# Substitutions in a nanobody directed at a TetR family regulator

The target is a TetR family transcriptional regulator from Gammaproteobacteria.

Target sequence: MSMRARQDAEKQERRASILDAAERVFFAKGYDRATMDDIARQAKLSRGLLYVYFRDKQDILASIVLRAAESLRQRFRDTDRAELRGIDRIEAMGLNYLAFSIEEPNYFDVLTRAASDWLQADTLKDMNAIQICTGEVMDIMVRAINDGLADNSIDPQQVRNPLETALYLRGALHGVIMLTRNFVHRPEELHNVAPASLVEYTICTLSNSIRQR

Starting nanobody, numbered sequentially along the chain: QVKLEESGGGSVQTGGSLRLTCAASGRTRNVFVMGWFRQAPGKEREFVSGIQLLFGSTGYADSVKGRFTISRDNAKNTVDLQMNSLKPEDTAIYYCAAGQSASATLTEDRVVYWGQGTQVTVSS

Computed backbone of the complex, before any changes:
Amino acid sequence: MSMRARQDAEKQERRASILDAAERVFFAKGYDRATMDDIARQAKLSRGLLYVYFRDKQDILASIVLRAAESLRQRFRDTDRAELRGIDRIEAMGLNYLAFSIEEPNYFDVLTRAASDWLQADTLKDMNAIQICTGEVMDIMVRAINDGLADNSIDPQQVRNPLETALYLRGALHGVIMLTRNFVHRPEELHNVAPASLVEYTICTLSNSIRQR
Amino acid sequence: QVKLEESGGGSVQTGGSLRLTCAASGRTRNVFVMGWFRQAPGKEREFVSGIQLLFGSTGYADSVKGRFTISRDNAKNTVDLQMNSLKPEDTAIYYCAAGQSASATLTEDRVVYWGQGTQVTVSS
């Protein structure tokens, strides 16, 4: 390893350590209340040194969003198995999305809120990386649908456009997951339907809606 | 990759009990169902039992329902099959299986990872 490669690796390790600290601060206090001083204290760095790595709180948040997107992408990559039929890969991706929401709830929340409005303030290179990463997730879904059409596991009468189907399936599952998360402390708002049962029903129903019979 | 390792096989008399354990290691975050198949000499491999790791639902073949119980330990990434009231027809190689299905009942075409198998022998 060259001296430049070693210095680059050390800089990336320090940057990753700062992001780990920032995540702890953001997830404990919320993004709005978190400060650069809080992050510096958590990372055990001076404020000055922190600013060498990140311009501001938004710059740090964008990097955390990228981490969340990369985590989701890796889960989808791990279930994108060419030996499986397209319909089975779609079902697995739905299970992956649910598992992500349970196992990485803070990253799930960060991605959910990123879709609304928080990245509008900065056009850093990490914005492009985020868009490329989320585009790959969509590409994996579209590929599974196309493969299911080709292998006869997905009904062509139920798929007007593979991209529209991918967006619909994602949106429908996301909406039900959000419903269960938003009302975790208000079960009467779900008419006492068990949240896990509702999500299971949703994944199965969505998969079956395009399955070739 | 995911590696599945079975343990707990062996020989027992009719009416006896055995407990099989399957430990999953590797990239297990994308394993959503685990279970057991078995293959008796000269027969097709058949589903025995499964457990859905996200929903907790369980599935059993009719021939073992009421006698076998599947359970899991998510902290250890293990699944156990408690086999009670064993019969000579339960004699088989038992394979741990894992997949990415929402159903606790696996079919062979949906199994993604197989264990090496462990022998269970039930004598008269």
């Amino acid at each position: 390893m060259s001296m430049r490669a070693r210095q680059d690796a050390e800089k990336q390790e320090r940057r990753a350590s700062i992001l780990d600290a920032a995540e702890r601060v953001f997830f404990a206090k919320g993004y709005d209340r978190a400060t650069m001083d809080d992050i510096a204290r958590q990372a055990k760095l001076s404020r000055g040194l922190l600013y060498v790595y990140f311009r501001d709180k938004q710059d740090i948040l964008a990097s955390i969003v990228l981490r969340a997107a990369e985590s989701l992408r890796q889960r989808f990559r791990d279930t994108d198995r060419a030996e499986l039929r397209g319909i089975d890969r779609i079902e697995a991706m739905g299970l992956n999305y649910l598992a992500f929401s349970i196992e990485e709830p803070n990253y799930f929340d960060v991605l959910t809120r990123a879709a609304s409005d928080w990245l509008q303030a900065d056009t850093l290179k990490d914005m492009n990386a985020i868009q490329i990463c989320t585009g790959e997730v969509m590409d994996i879904m579209v590929r599974a649908i196309n493969d299911g059409l080709a292998d006869n596991s997905i009904d062509p009468q139920q798929v007007r456009n593979p991209l529209e189907t991918a967006l619909y399936l994602r949106g429908a599952l996301h909406g039900v997951i959000m419903l269960t998360r938003n009302f975790v402390h208000r079960p009467e708002e779900l008419h006492n339907v068990a949240p896990a049962s509702l999500v299971e029903y949703t994944i199965c129903t969505l998969s079956n809606s395009i399955r070739q019979r | 990759q995911v590696k599945l390792e079975e343990s707990g096989g062996g020989s027992v008399q009719t009416g006896g009990s055995l407990r099989l354990t399957c430990a999953a290691s590797g990239r297990t975050r994308n394993v959503f169902v685990m279970g057991w198949f078995r293959q008796a000499p000269g027969k097709e491999r058949e589903f025995v039992s499964g457990i859905q790791l996200l929903f907790g639902s369980t599935g059993y073949a009719d021939s073992v329902k009421g006698r076998f119980t599947i359970s899991r330990d998510n902290a250890k990434n293990t699944v156990d099959l408690q086999m009670n009231s064993l019969k000579p027809e339960d004699t088989a190689i038992y394979y741990c299986a894992a997949g990415q299905s929402a159903s606790a009942t696996l079919t062979e075409d949906r199994v993604v990872y197989w264990g090496q198998g462990t022998q269970v022998t039930v004598s008269s």

All structures and binding effects described here come from calculation rather than measurement.

## CDR3 near target Thr79 and Glu91

The first trial, Q100E, alters the binder's Gln100, which rests against target Thr79. Owing to this substitution, the complex is predicted to weaken. No reliable binding arrangement emerges, so the cause is uncertain, but the added negative charge may sit poorly near target Asp78.

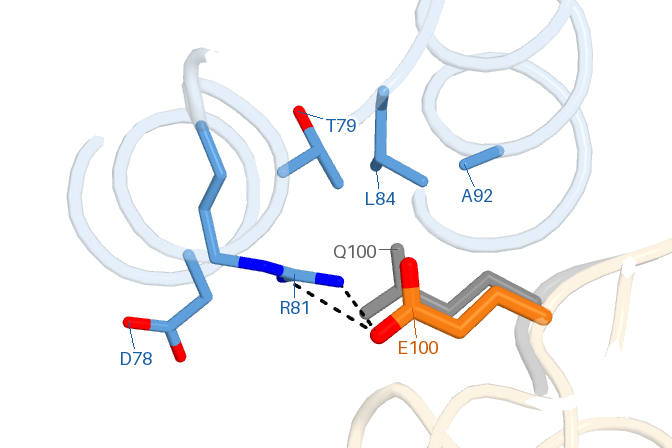
Q100E near target Asp78, Thr79 and Arg81, with the old side chain in gray, the new one in orange and target residues in blue. The close-ups each come from a single predicted structure, whose polar contacts are dashed; some don't hold up in repeat predictions, and the text doesn't count them.

S101R replaces a serine that only grazes target Glu91 and Leu95. Set against the parent sequence, still the starting design, the variant is an equivalent binder in the prediction. Arg101 lies against Glu91 and forms a salt bridge with it, but also approaches target Arg211, and attraction and repulsion may cancel. The serine stays.

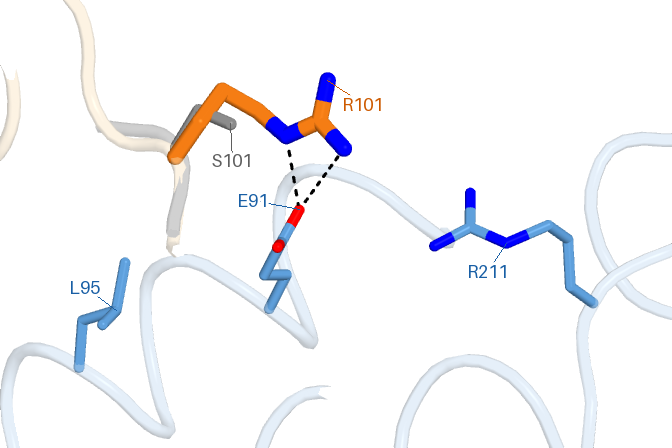
S101R with target Glu91, Leu95 and Arg211.

## CDR1, CDR2 and the surface from target Asp88 to Ala99

F32W enlarges the CDR1 phenylalanine that lies on target Leu95, Asn96 and Ala99. The modelling suggests that it greatly impairs binding. The variant cannot be placed on the target with confidence, perhaps because a site that suits a phenyl ring cannot accommodate the larger indole.

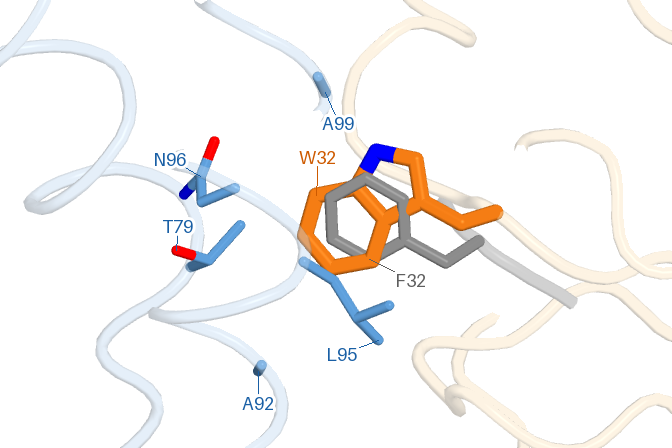
F32W with target Thr79, Ala92, Leu95, Asn96 and Ala99.

In CDR2, L54Q puts a polar side chain in place of a leucine touching target Leu95 and Ala99. Compared with the parent sequence, it produces equivalent predicted binding and is not retained. Gln54 loses Ala99 but stays against Leu95 and hydrogen-bonds to its backbone, which plausibly compensates.

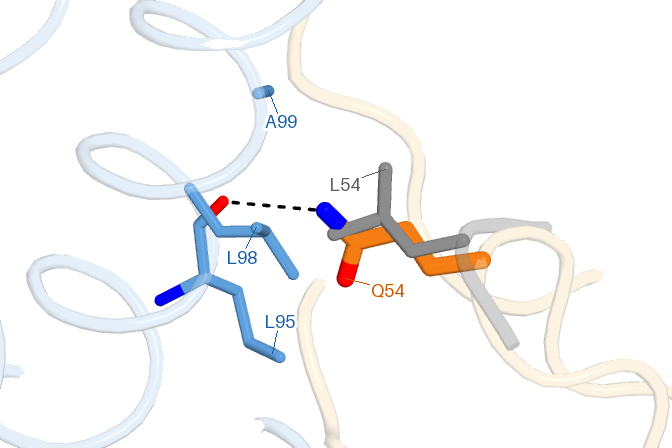
L54Q with target Leu95, Leu98 and Ala99.

R110K concerns a CDR3 arginine that forms a salt bridge with target Asp88 while lying close to target Arg85 and Arg211. Assuming the binder acquires it, the complex is expected to be about as stable as before. Lys110 leans on Asp88, keeps the salt bridge and remains near Arg211, so the mixture of attraction and repulsion persists. The parent sequence is unchanged.

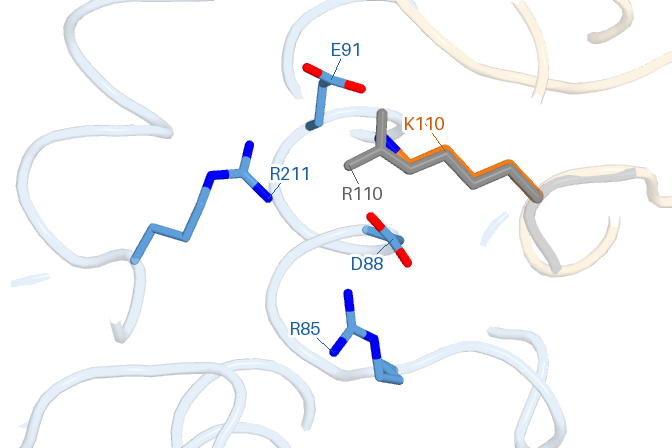
R110K with target Arg85, Asp88, Glu91 and Arg211.

F32M exchanges the ring that covers target Leu95, Asn96 and Ala99 for a flexible chain. The variant is computed to be a far worse binder than the parent sequence, and it has no dependable bound structure. Since tryptophan also fares badly, the site appears to need the size and shape of phenylalanine, beyond simple hydrophobicity.

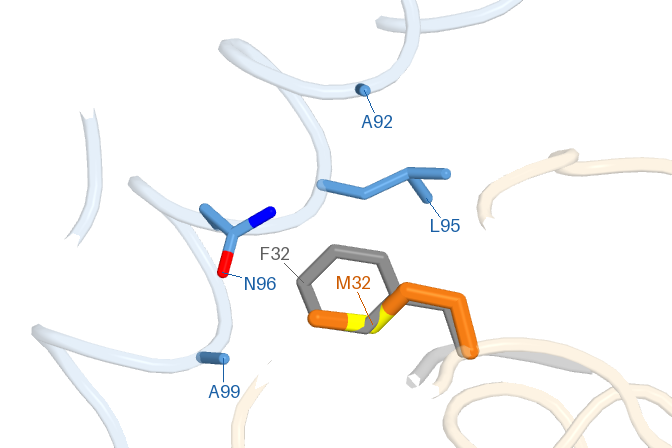
F32M with target Ala92, Leu95, Asn96 and Ala99.

Q52M changes a CDR2 glutamine that makes only marginal contact with target Leu95. With this substitution, the modelled complex weakens sharply, and its geometry becomes uncertain. So small a contact does not explain the loss; Gln52 may help to shape the binder's own loops.

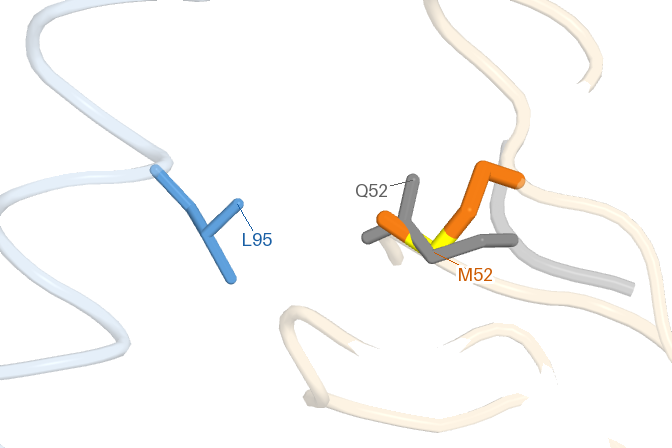
Q52M with target Leu95.

V33A shortens a CDR1 valine that has no consistent contact with the target. Against the parent sequence, the variant is a weaker predicted binder, and no convincing complex is obtained. The effect is presumably indirect, possibly through lost support for the neighbouring Phe32.

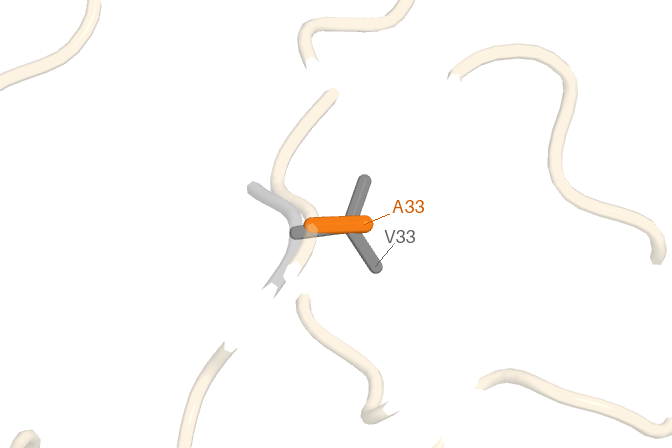
V33A, with no target residue close enough to be drawn.

L54G removes the side chain that meets target Leu95 and Ala99. According to the prediction, it severely impairs binding, leaving no trustworthy placement on the target. Because glutamine is tolerated here, the position probably needs enough bulk to reach Leu95, although glycine may also make CDR2 too flexible.

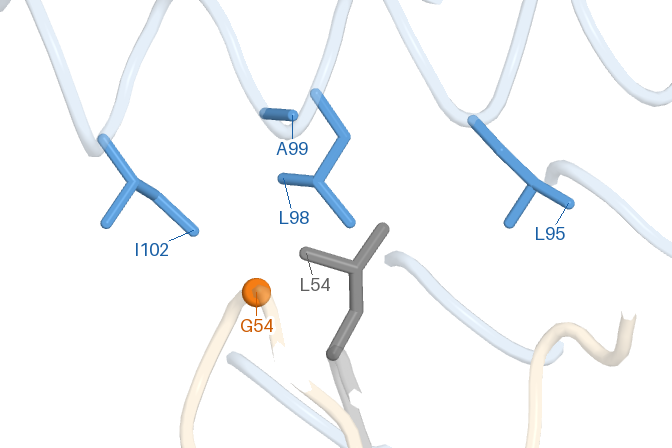
L54G with target Leu95, Leu98, Ala99 and Ile102.

## CDR3 along target Arg81 to Asp88

R110L puts an uncharged side chain in place of the arginine paired with target Asp88 and flanked by target Arg85 and Arg211. It produces tighter computed binding than the parent sequence and is carried forward. Leu110 rests on Asp88 without a salt bridge, while the binder's Phe32 loses touch with Ala99. Lysine also contacts Asp88 yet brings no gain, so the likely benefit is the removal of positive charge from beside the target's arginines.

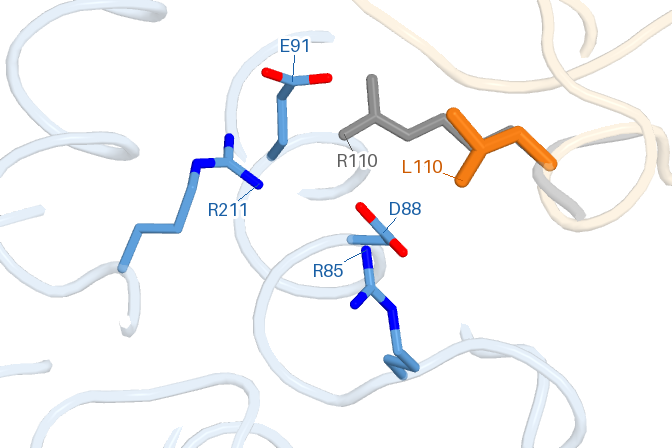
R110L with target Arg85, Asp88, Glu91 and Arg211.

In this new parent sequence, the binder's Val112 contacts target Arg81 and Leu84, and V112T swaps one of its methyl groups for a hydroxyl. If the binder acquires this change, the complex is expected to be less stable. Thr112 keeps Arg81 but loses Leu84, which suggests that the leucine needs a nonpolar partner. The valine is kept.

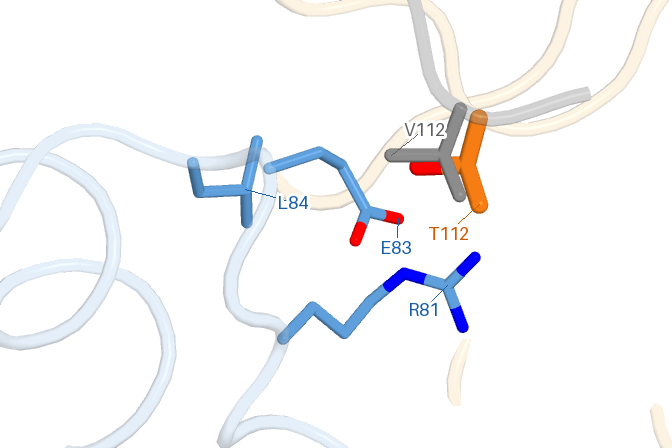
V112T with target Arg81, Glu83 and Leu84.

## CDR1 at target Asp78 and Thr79

N30S shortens an asparagine that hydrogen-bonds to target Asp78 in the starting design but only brushes Asp78 and Thr79 in the current parent. The variant is predicted to bind the target better, and it becomes the parent sequence. Ser30 settles against both residues, the binder's Phe32 and Gln100 gain contact with Thr79, and Gln100 hydrogen-bonds to the Thr79 backbone. The smaller side chain seems to let CDR1 and CDR3 approach this helix more closely.

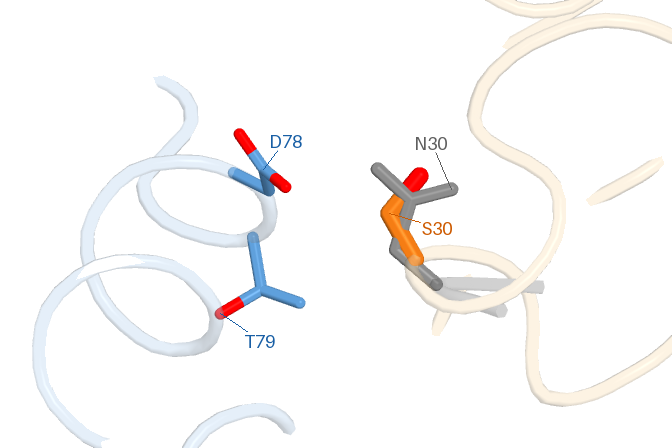
N30S with target Asp78 and Thr79.

## CDR3 at target Glu91 and Leu95

A102L extends an alanine that touches target Glu91 and Leu95 and forms a backbone hydrogen bond with Glu91. Owing to this substitution, the computed complex strengthens, and the leucine joins R110L/N30S in the parent sequence. Leu102 preserves those contacts and reaches target Cys204, probably filling nonpolar space that alanine leaves empty. Elsewhere in the binder, Gln100 gains a hydrogen bond to the Asp78 backbone, while Ser30 and Phe32 leave Thr79 and Phe55 leaves Leu95.

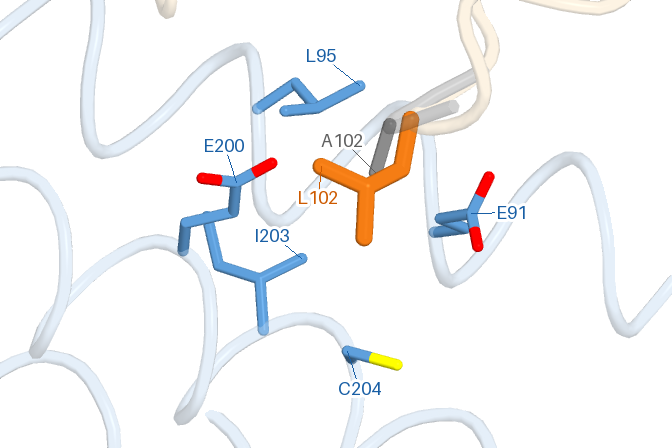
A102L with target Glu91, Leu95, Glu200, Ile203 and Cys204.

S101V revisits the serine at the margin of target Glu91 and Leu95. Set against the parent sequence, the variant is modelled as an equivalent binder and is not adopted. Val101 is just as peripheral, although the binder's Gln100 gains a hydrogen bond to target Arg81. Together with the arginine result, this suggests that the side chain at position 101 matters little.

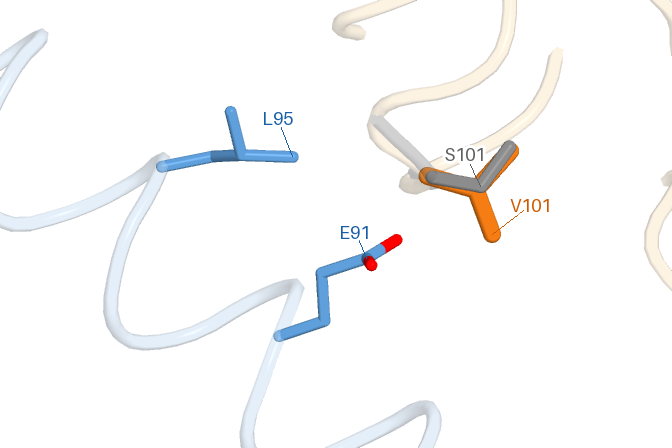
S101V with target Glu91 and Leu95.

## CDR1 and CDR3 at target Arg75 and Arg81

R29L replaces a CDR1 arginine that lies against target Arg75, despite their like charges, and in the current parent forms a salt bridge with target Glu104. The prediction is that it impairs binding, so the arginine stays. Leu29 still touches Arg75 but cannot pair with Glu104. The binder's Gln100 shifts its hydrogen bond from the backbone of Asp78 to that of Thr79 and reaches Leu84, Phe55 regains Leu95, and Leu102 loses its hydrogen bond to Glu91. In contrast to position 110, the salt bridge here seems worth the nearby repulsion.

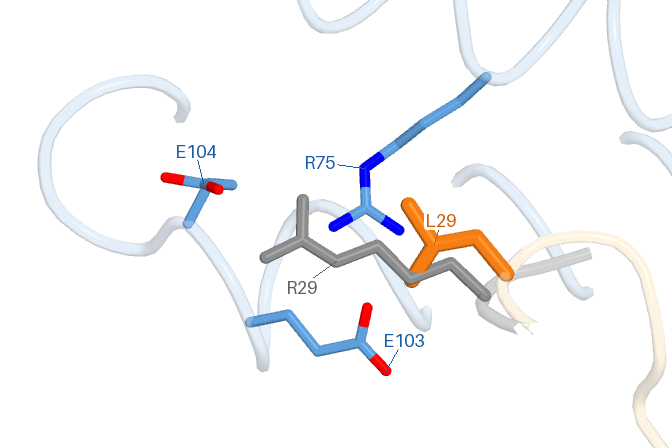
R29L with target Arg75, Glu103 and Glu104.

Y113A truncates a CDR3 tyrosine that hydrogen-bonds to target Arg81. Compared with the parent sequence, it produces much looser predicted binding and is discarded. Ala113 has no lasting contact with the target. The binder's Val112 loses Leu84, Leu102 trades Leu95 for Ile203, and Gln100 loses its bond to Asp78, although Phe55 regains Leu95. Such widespread changes suggest that the tyrosine positions CDR3 as well as holding Arg81.

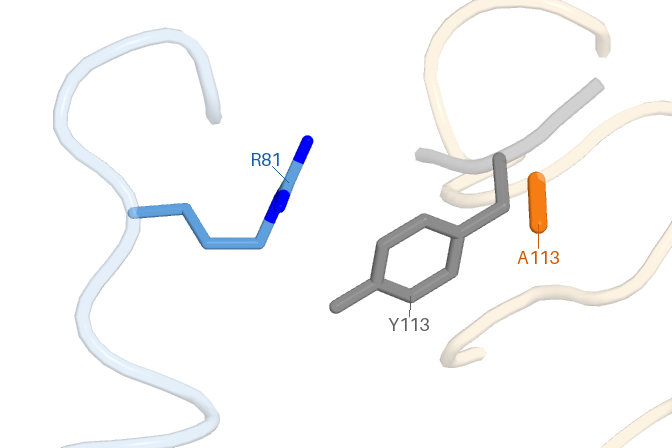
Y113A with target Arg81.

## What the predictions favor

The best design carries N30S/A102L/R110L. Its interface is modelled with confidence, and it is predicted to bind far better than the starting nanobody.

Final sequence: QVKLEESGGGSVQTGGSLRLTCAASGRTRSVFVMGWFRQAPGKEREFVSGIQLLFGSTGYADSVKGRFTISRDNAKNTVDLQMNSLKPEDTAIYYCAAGQSLSATLTEDLVVYWGQGTQVTVSS

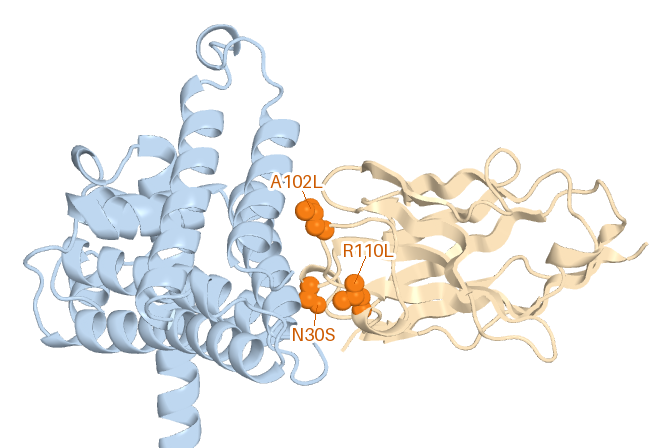
The whole final complex, with the target in pale blue, the binder in pale orange and the side chains that differ from the start as orange spheres.

The predictions favor a largely nonpolar centre built around target Leu95. On the binder, this means phenylalanine at 32, a side chain of about leucine's size at 54, and leucine at 102 to reach target Cys204. Phe55, which is not varied, extends this surface to target Leu98 and Glu200.

Around that centre, the binder does best with a small serine at 30 and a neutral glutamine at 100 beside target Asp78 and Thr79, and with valine at 112 and tyrosine at 113 on the Arg81–Leu84 loop. Charge depends on its surroundings: arginine is preferred at 29, where it reaches target Glu104, and uncharged leucine at 110, near target Arg85 and Arg211. The untested Arg27 pairs with target Asp78, and position 101 accepts both replacements tried.

The changes to avoid are tryptophan or methionine at 32, glycine at 54, negative charge at 100, a polar group at 112, and loss of Arg29 or Tyr113. The binder's Gln52 and Val33 are also best preserved, even though they make little or no contact with the target.